Student: A leucine on a helix of our target, a bacterial DUF5659 domain-containing protein, is ringed by hydrophobic side chains from a nanobody.

The target sequence is: MKKENFKEITDKDLMVFLVAKGLKIVKIKKDPERNRSLVYFNDTAELENAVLAYTNKEEINYGDYIAAEKRVKTLLSMQKMN

The starting nanobody is: QLQLVESGGGLVQPGGSLRLSCAASGFTFSEYVMAWVRQPHGKGLEYIATINSDRYIIWYSDSVKGRFTISRDNAKNTLYLQMNSLKPEDTAMYYCARLSLGRNQLQINYKGQGTQVTVSS

How do we judge mutations to it?

Tutor: Each round is compared with the best design so far, which we call the reference. The structures are predictions, and every change in binding is a computer's estimate from them, with nothing measured.

Student: What does Thr50Ala do in the binder?

Tutor: The modelled interaction gets weaker. Thr50 only grazes target Leu52, that helical leucine, and Asn56. The alanine variant has no reliable predicted pose, and such light contacts do not explain the loss.

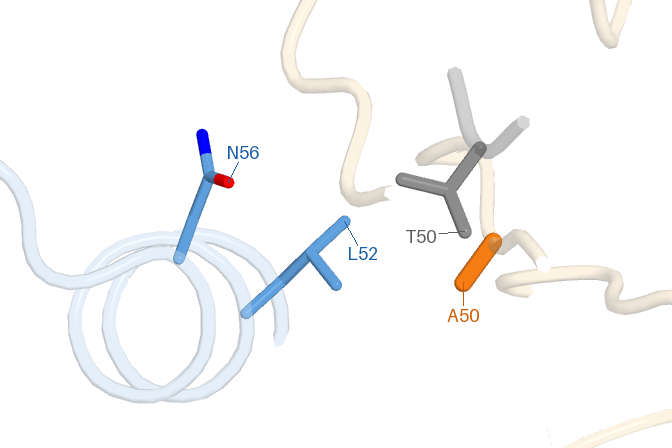
Thr50Ala near target Leu52 and Asn56, with the old side chain gray, the new one orange and target residues blue. In every panel, a dashed line is a polar contact in that particular model; a bond that most other predictions lack is treated as absent in the text.

Student: And Asn104Ser?

Tutor: It weakens the modelled interaction. Asn104 hydrogen-bonds to a target loop through the backbone of Thr10 and Asp11 and the Thr10 side chain, and rests against Asp11. The variant cannot be placed confidently; serine may be too short to span those partners.

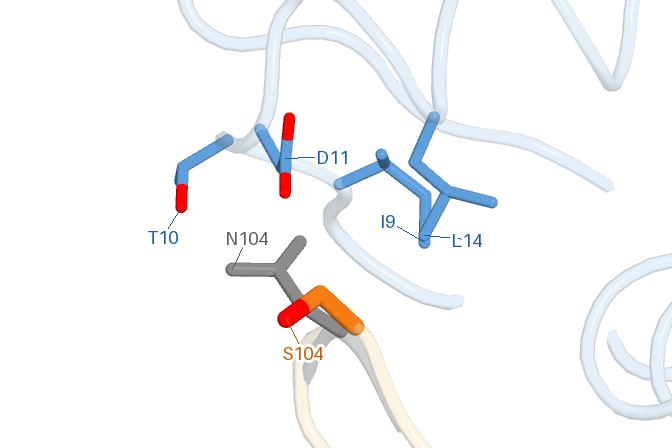
Asn104Ser, overlaid on the reference pose, beside target Thr10 and Asp11.

Student: How does Leu106Tyr fare?

Tutor: Predicted binding weakens. Leu106 lies against target Leu52, a natural hydrophobic pairing. Tyrosine's position is uncertain, but its rigid ring may fit that surface poorly.

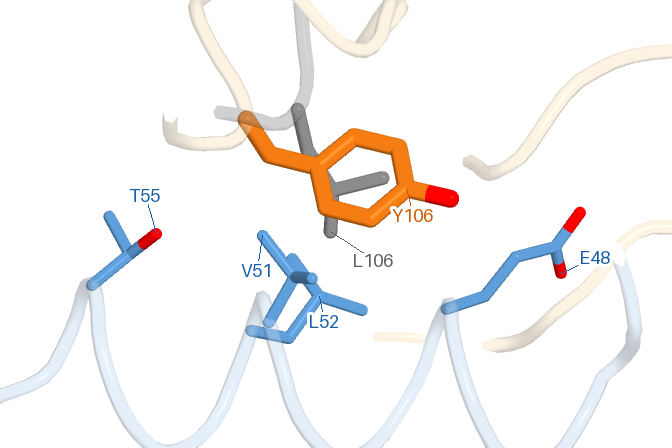
Leu106Tyr with target Glu48, Val51, Leu52 and Thr55.

Student: What about Asn104Ser/Leu106Pro?

Tutor: The modelled interaction is weaker, and no dependable pose emerges. Both the hydrogen bonds to the target loop and the packing on target Leu52 are at stake. Serine already loses alone, so proline's share is unclear.

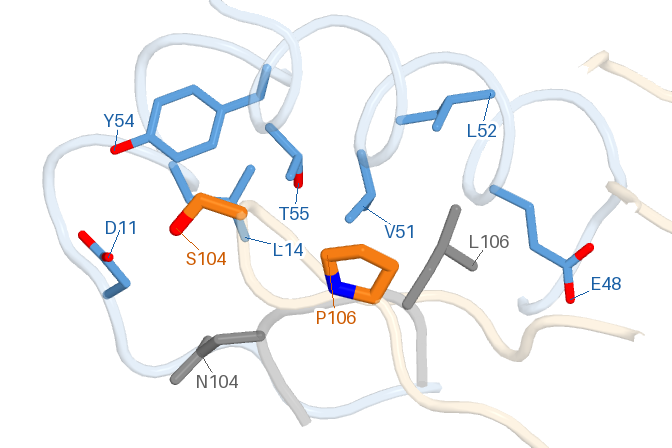
Asn104Ser/Leu106Pro on the reference pose, near target Asp11 and Leu52.

Student: What happens with Ile57Pro?

Tutor: It gives a weaker modelled interaction. Ile57 leans on Asn49 and Leu52 in the target helix. Proline could reduce that contact or distort the binder's backbone, though the predicted structure is too uncertain to tell.

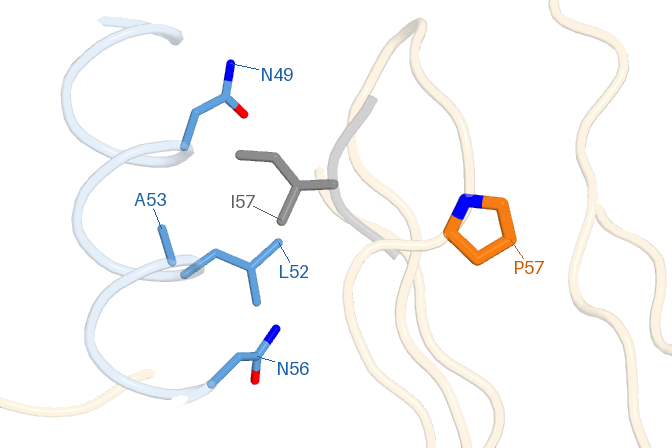
Ile57Pro superimposed on the reference pose, with target Asn49 and Leu52.

Student: How about Asn104His?

Tutor: The computed interaction weakens. Histidine can form hydrogen bonds, but its ring probably cannot present them to target Thr10 and Asp11 as asparagine does. There is no trustworthy pose to check.

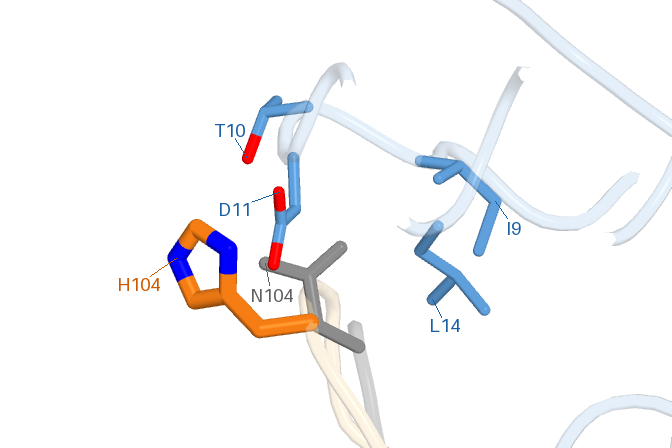
Asn104His beside target Ile9, Thr10, Asp11 and Leu14.

Student: And Asn52Phe/Ser100Thr?

Tutor: Together they weaken the modelled interaction. Binder Asn52 touches and hydrogen-bonds to target Asn49, while Ser100 just brushes target Glu48. Phenylalanine's side chain cannot make that bond, but with paired mutations and an uncertain pose, neither can be singled out.

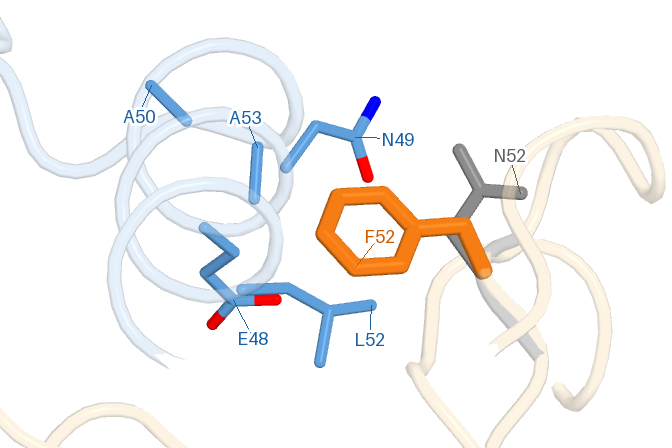
Asn52Phe laid over the reference pose, near target Glu48, Asn49 and Leu52.

Student: What does Asn104Gln do?

Tutor: The interaction comes out weaker in the model, without a reliable pose. Glutamine keeps the amide but adds a carbon, which suggests that bonding to target Thr10 and Asp11 depends on exact reach. The starting design remains the reference.

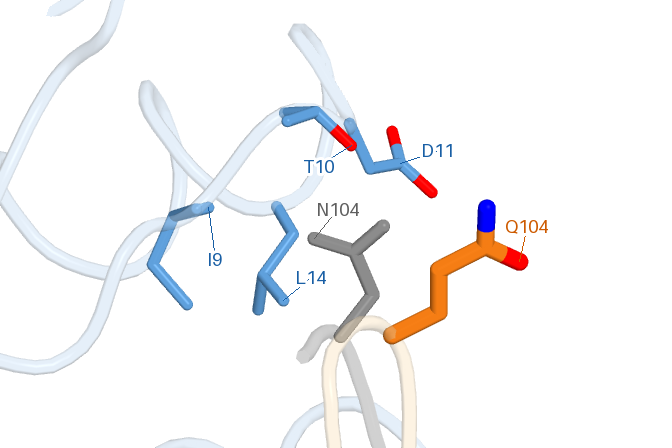
Asn104Gln on the reference pose, beside target Thr10 and Asp11.

Student: What about Trp59Leu/Ser100Arg?

Tutor: The modelled interaction gets stronger, and this becomes the reference. Where serine hardly reached target Glu48, Arg100 forms salt bridges with both Glu48 and Asp43, despite the target's positive Lys7 nearby. Leu59 touches target Asn56, as tryptophan did. Elsewhere, binder Thr50 settles against target Leu52, and Ile57 trades target Asn49 for Ala53. The salt bridges are a plausible cause, but this round does not separate the mutations.

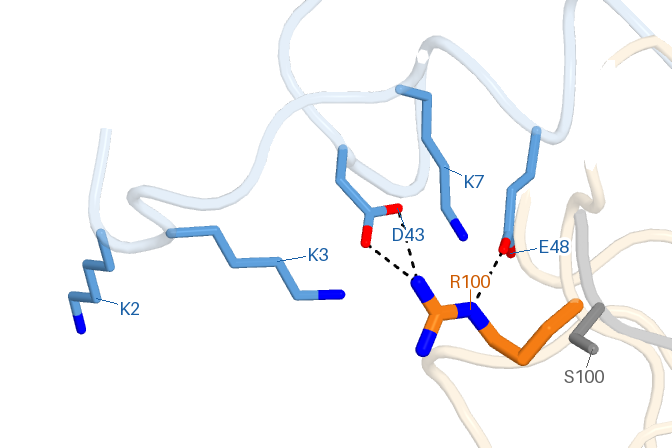
Ser100Arg with target Lys7, Asp43 and Glu48.

Student: On that new reference, how does Asn104Leu do?

Tutor: The modelled interaction gets much weaker, and the binder's placement is doubtful. Leucine is about asparagine's size, but its side chain cannot hydrogen-bond to target Thr10 or Asp11, so polarity appears to matter as well as shape.

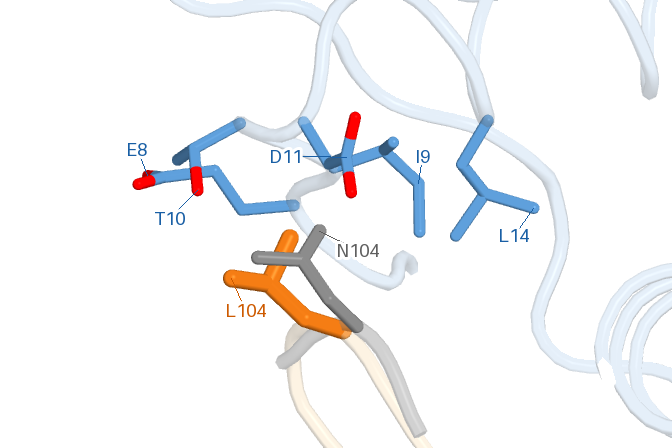
Asn104Leu overlaid on the reference pose, near target Thr10 and Asp11.

Student: And Ser53Leu/Ile57Asn?

Tutor: Predicted binding is weaker. Binder Ser53 only skims target Asn49, whereas leucine there reaches target Ala45. Asn57 keeps isoleucine's contact with target Leu52 but loses Ala53. A polar group on that hydrophobic patch may be costly, though either mutation could be responsible.

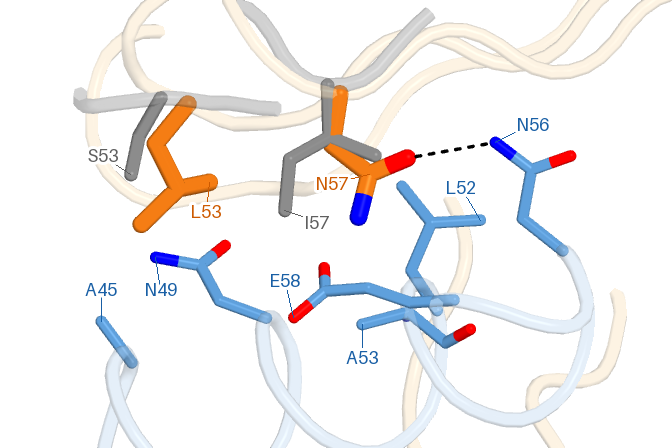
Ser53Leu/Ile57Asn with target Ala45, Asn49, Leu52 and Ala53.

Student: What comes of Leu101Ile/Asn104Asp?

Tutor: A weaker modelled interaction, which the contacts do not explain. Like leucine, Ile101 makes backbone hydrogen bonds to target Lys7 and Glu48 and sits against those residues, Leu47 and Val51. Asp104 keeps the loop hydrogen bonds and adds packing on target Thr10. Its negative charge beside target Asp11 might hurt, as might isoleucine's different branching.

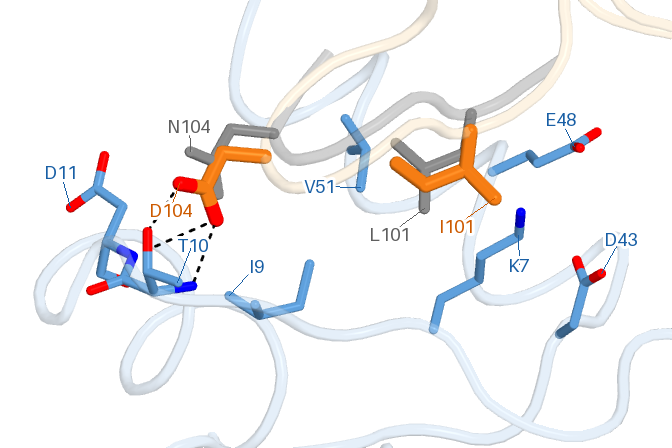
Leu101Ile/Asn104Asp among target Lys7, Thr10, Asp11, Glu48 and Val51.

Student: How does Ile57Leu/Leu106Ser compare?

Tutor: It weakens the modelled interaction sharply, leaving no credible pose. In the reference, Ile57 covers target Leu52 and Ala53, and Leu106 covers target Glu48 and Leu52. Small, polar serine would probably give up much of that packing, though its effect is not isolated.

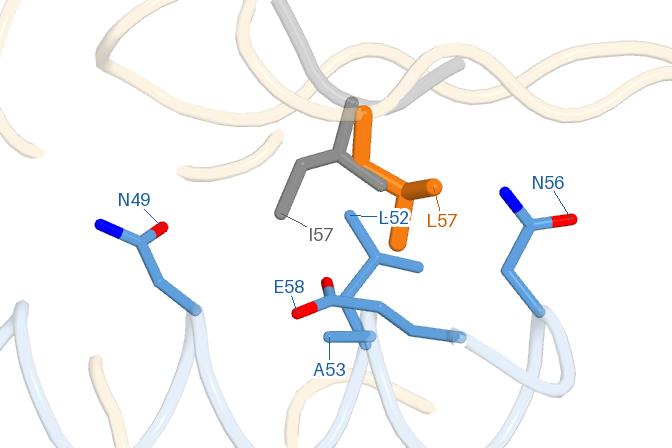
Ile57Leu on the reference pose, near target Leu52 and Ala53.

Student: And Ile57Phe/Leu106Val?

Tutor: The computed interaction is far weaker, with the pose unresolved. Both side chains that flanked target Leu52 stay hydrophobic, but one grows and the other shrinks. Being oily is apparently not enough without a matching shape.

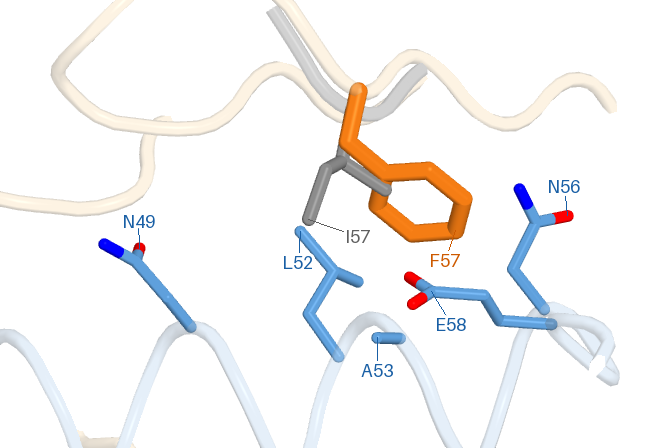
Ile57Phe superimposed on the reference pose, near target Leu52 and Ala53.

Student: What does Leu106Asn do alone?

Tutor: The modelled interaction gets much weaker. A polar amide of similar size replaces the leucine lying on target Glu48 and Leu52. No firm pose results, but this single mutation suggests that hydrophobic packing here matters greatly.

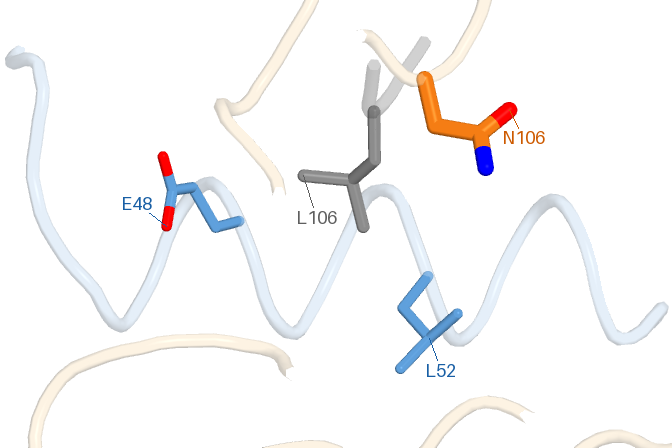
Leu106Asn laid over the reference pose, with target Glu48 and Leu52.

Student: What about Arg100Trp?

Tutor: Predicted binding becomes far weaker. Tryptophan is bulky and uncharged, so it cannot replace the salt bridges to target Asp43 and Glu48, and where it sits is uncertain. Since binder Leu59 is retained, this supports a role for the arginine itself.

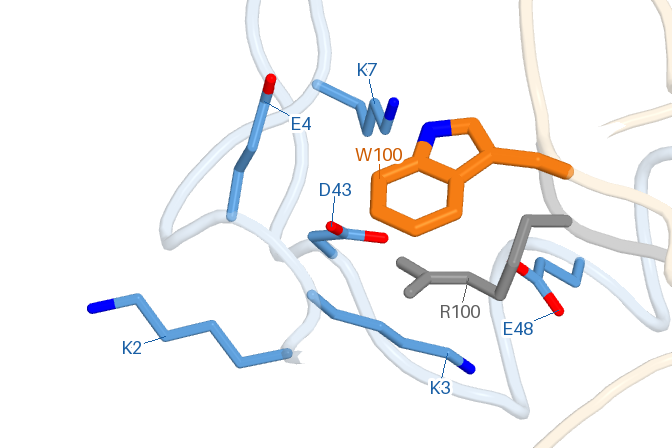
Arg100Trp with target Lys7, Asp43 and Glu48.

Student: How does Gly102Glu turn out?

Tutor: It strengthens the modelled interaction and joins the reference. Glycine scarcely meets Lys7, on a target strand, whereas glutamate forms a salt bridge with it. Binder Leu106 also gains contact with target Val51. The new negative charge may additionally ease the repulsion between that lysine and binder Arg100.

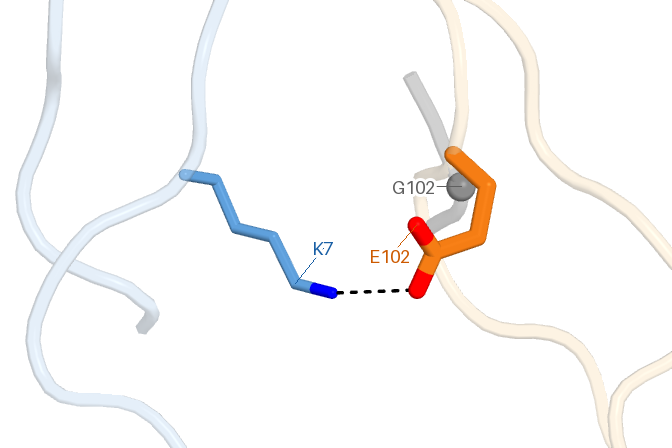
Gly102Glu beside target Lys7.

Student: And Asn52Ser?

Tutor: The modelled interaction gets much stronger, making this the reference. Going into this round, binder Asn52 rests on target Asn49 without the hydrogen bond it had at the start, and serine rests on the same residue. That does not explain so large a gain; perhaps a smaller side chain lets its neighbours settle against the helix.

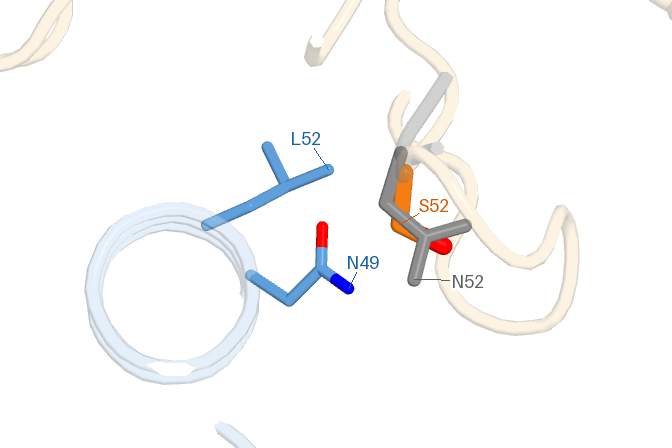
Asn52Ser with target Asn49 and Leu52.

Student: Which design is best overall?

Tutor: The one carrying Asn52Ser/Trp59Leu/Ser100Arg/Gly102Glu. Its modelled interaction is far stronger than the starting design's, and its interface is predicted with confidence.

Its sequence is: QLQLVESGGGLVQPGGSLRLSCAASGFTFSEYVMAWVRQPHGKGLEYIATISSDRYIILYSDSVKGRFTISRDNAKNTLYLQMNSLKPEDTAMYYCARLRLERNQLQINYKGQGTQVTVSS

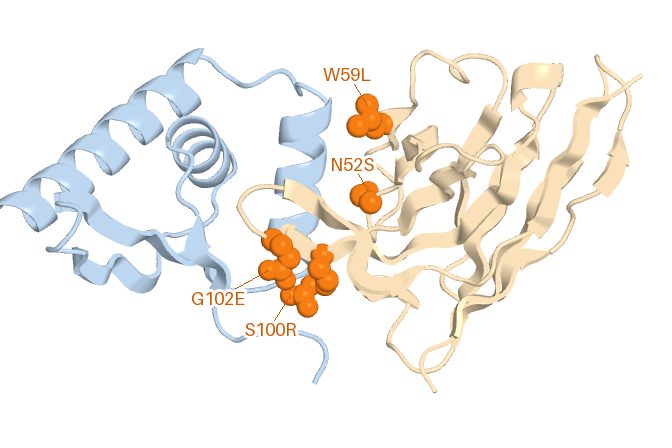
The whole final complex, with the target pale blue, the binder pale orange and side chains that differ from the start as orange spheres.

Student: So what does this target want from a binder?

Tutor: The predictions favor close packing around target Leu52, supplied by binder Thr50 and the aliphatic side chains of Ile57, Leu59 and Leu106. Binder Leu101 spans the target's strand and helix, touching Ile9, Leu47 and Val51 and making backbone hydrogen bonds to Lys7 and Glu48.

They also favor matched charges, with binder Arg100 facing target Asp43 and Glu48, and binder Glu102 facing target Lys7. For the target loop at Thr10 and Asp11, they prefer the short, neutral amide of Asn104. Beside target Asn49 they prefer a small serine at binder position 52. In the best design, its neighbour Ser53 hydrogen-bonds to that asparagine, and binder Ile58 makes a backbone hydrogen bond to target Asn56.

The predictions argue against replacing binder Asn104, putting tyrosine or asparagine at 106, proline at 57 or alanine at 50, and trading the charge of Arg100 for aromatic bulk.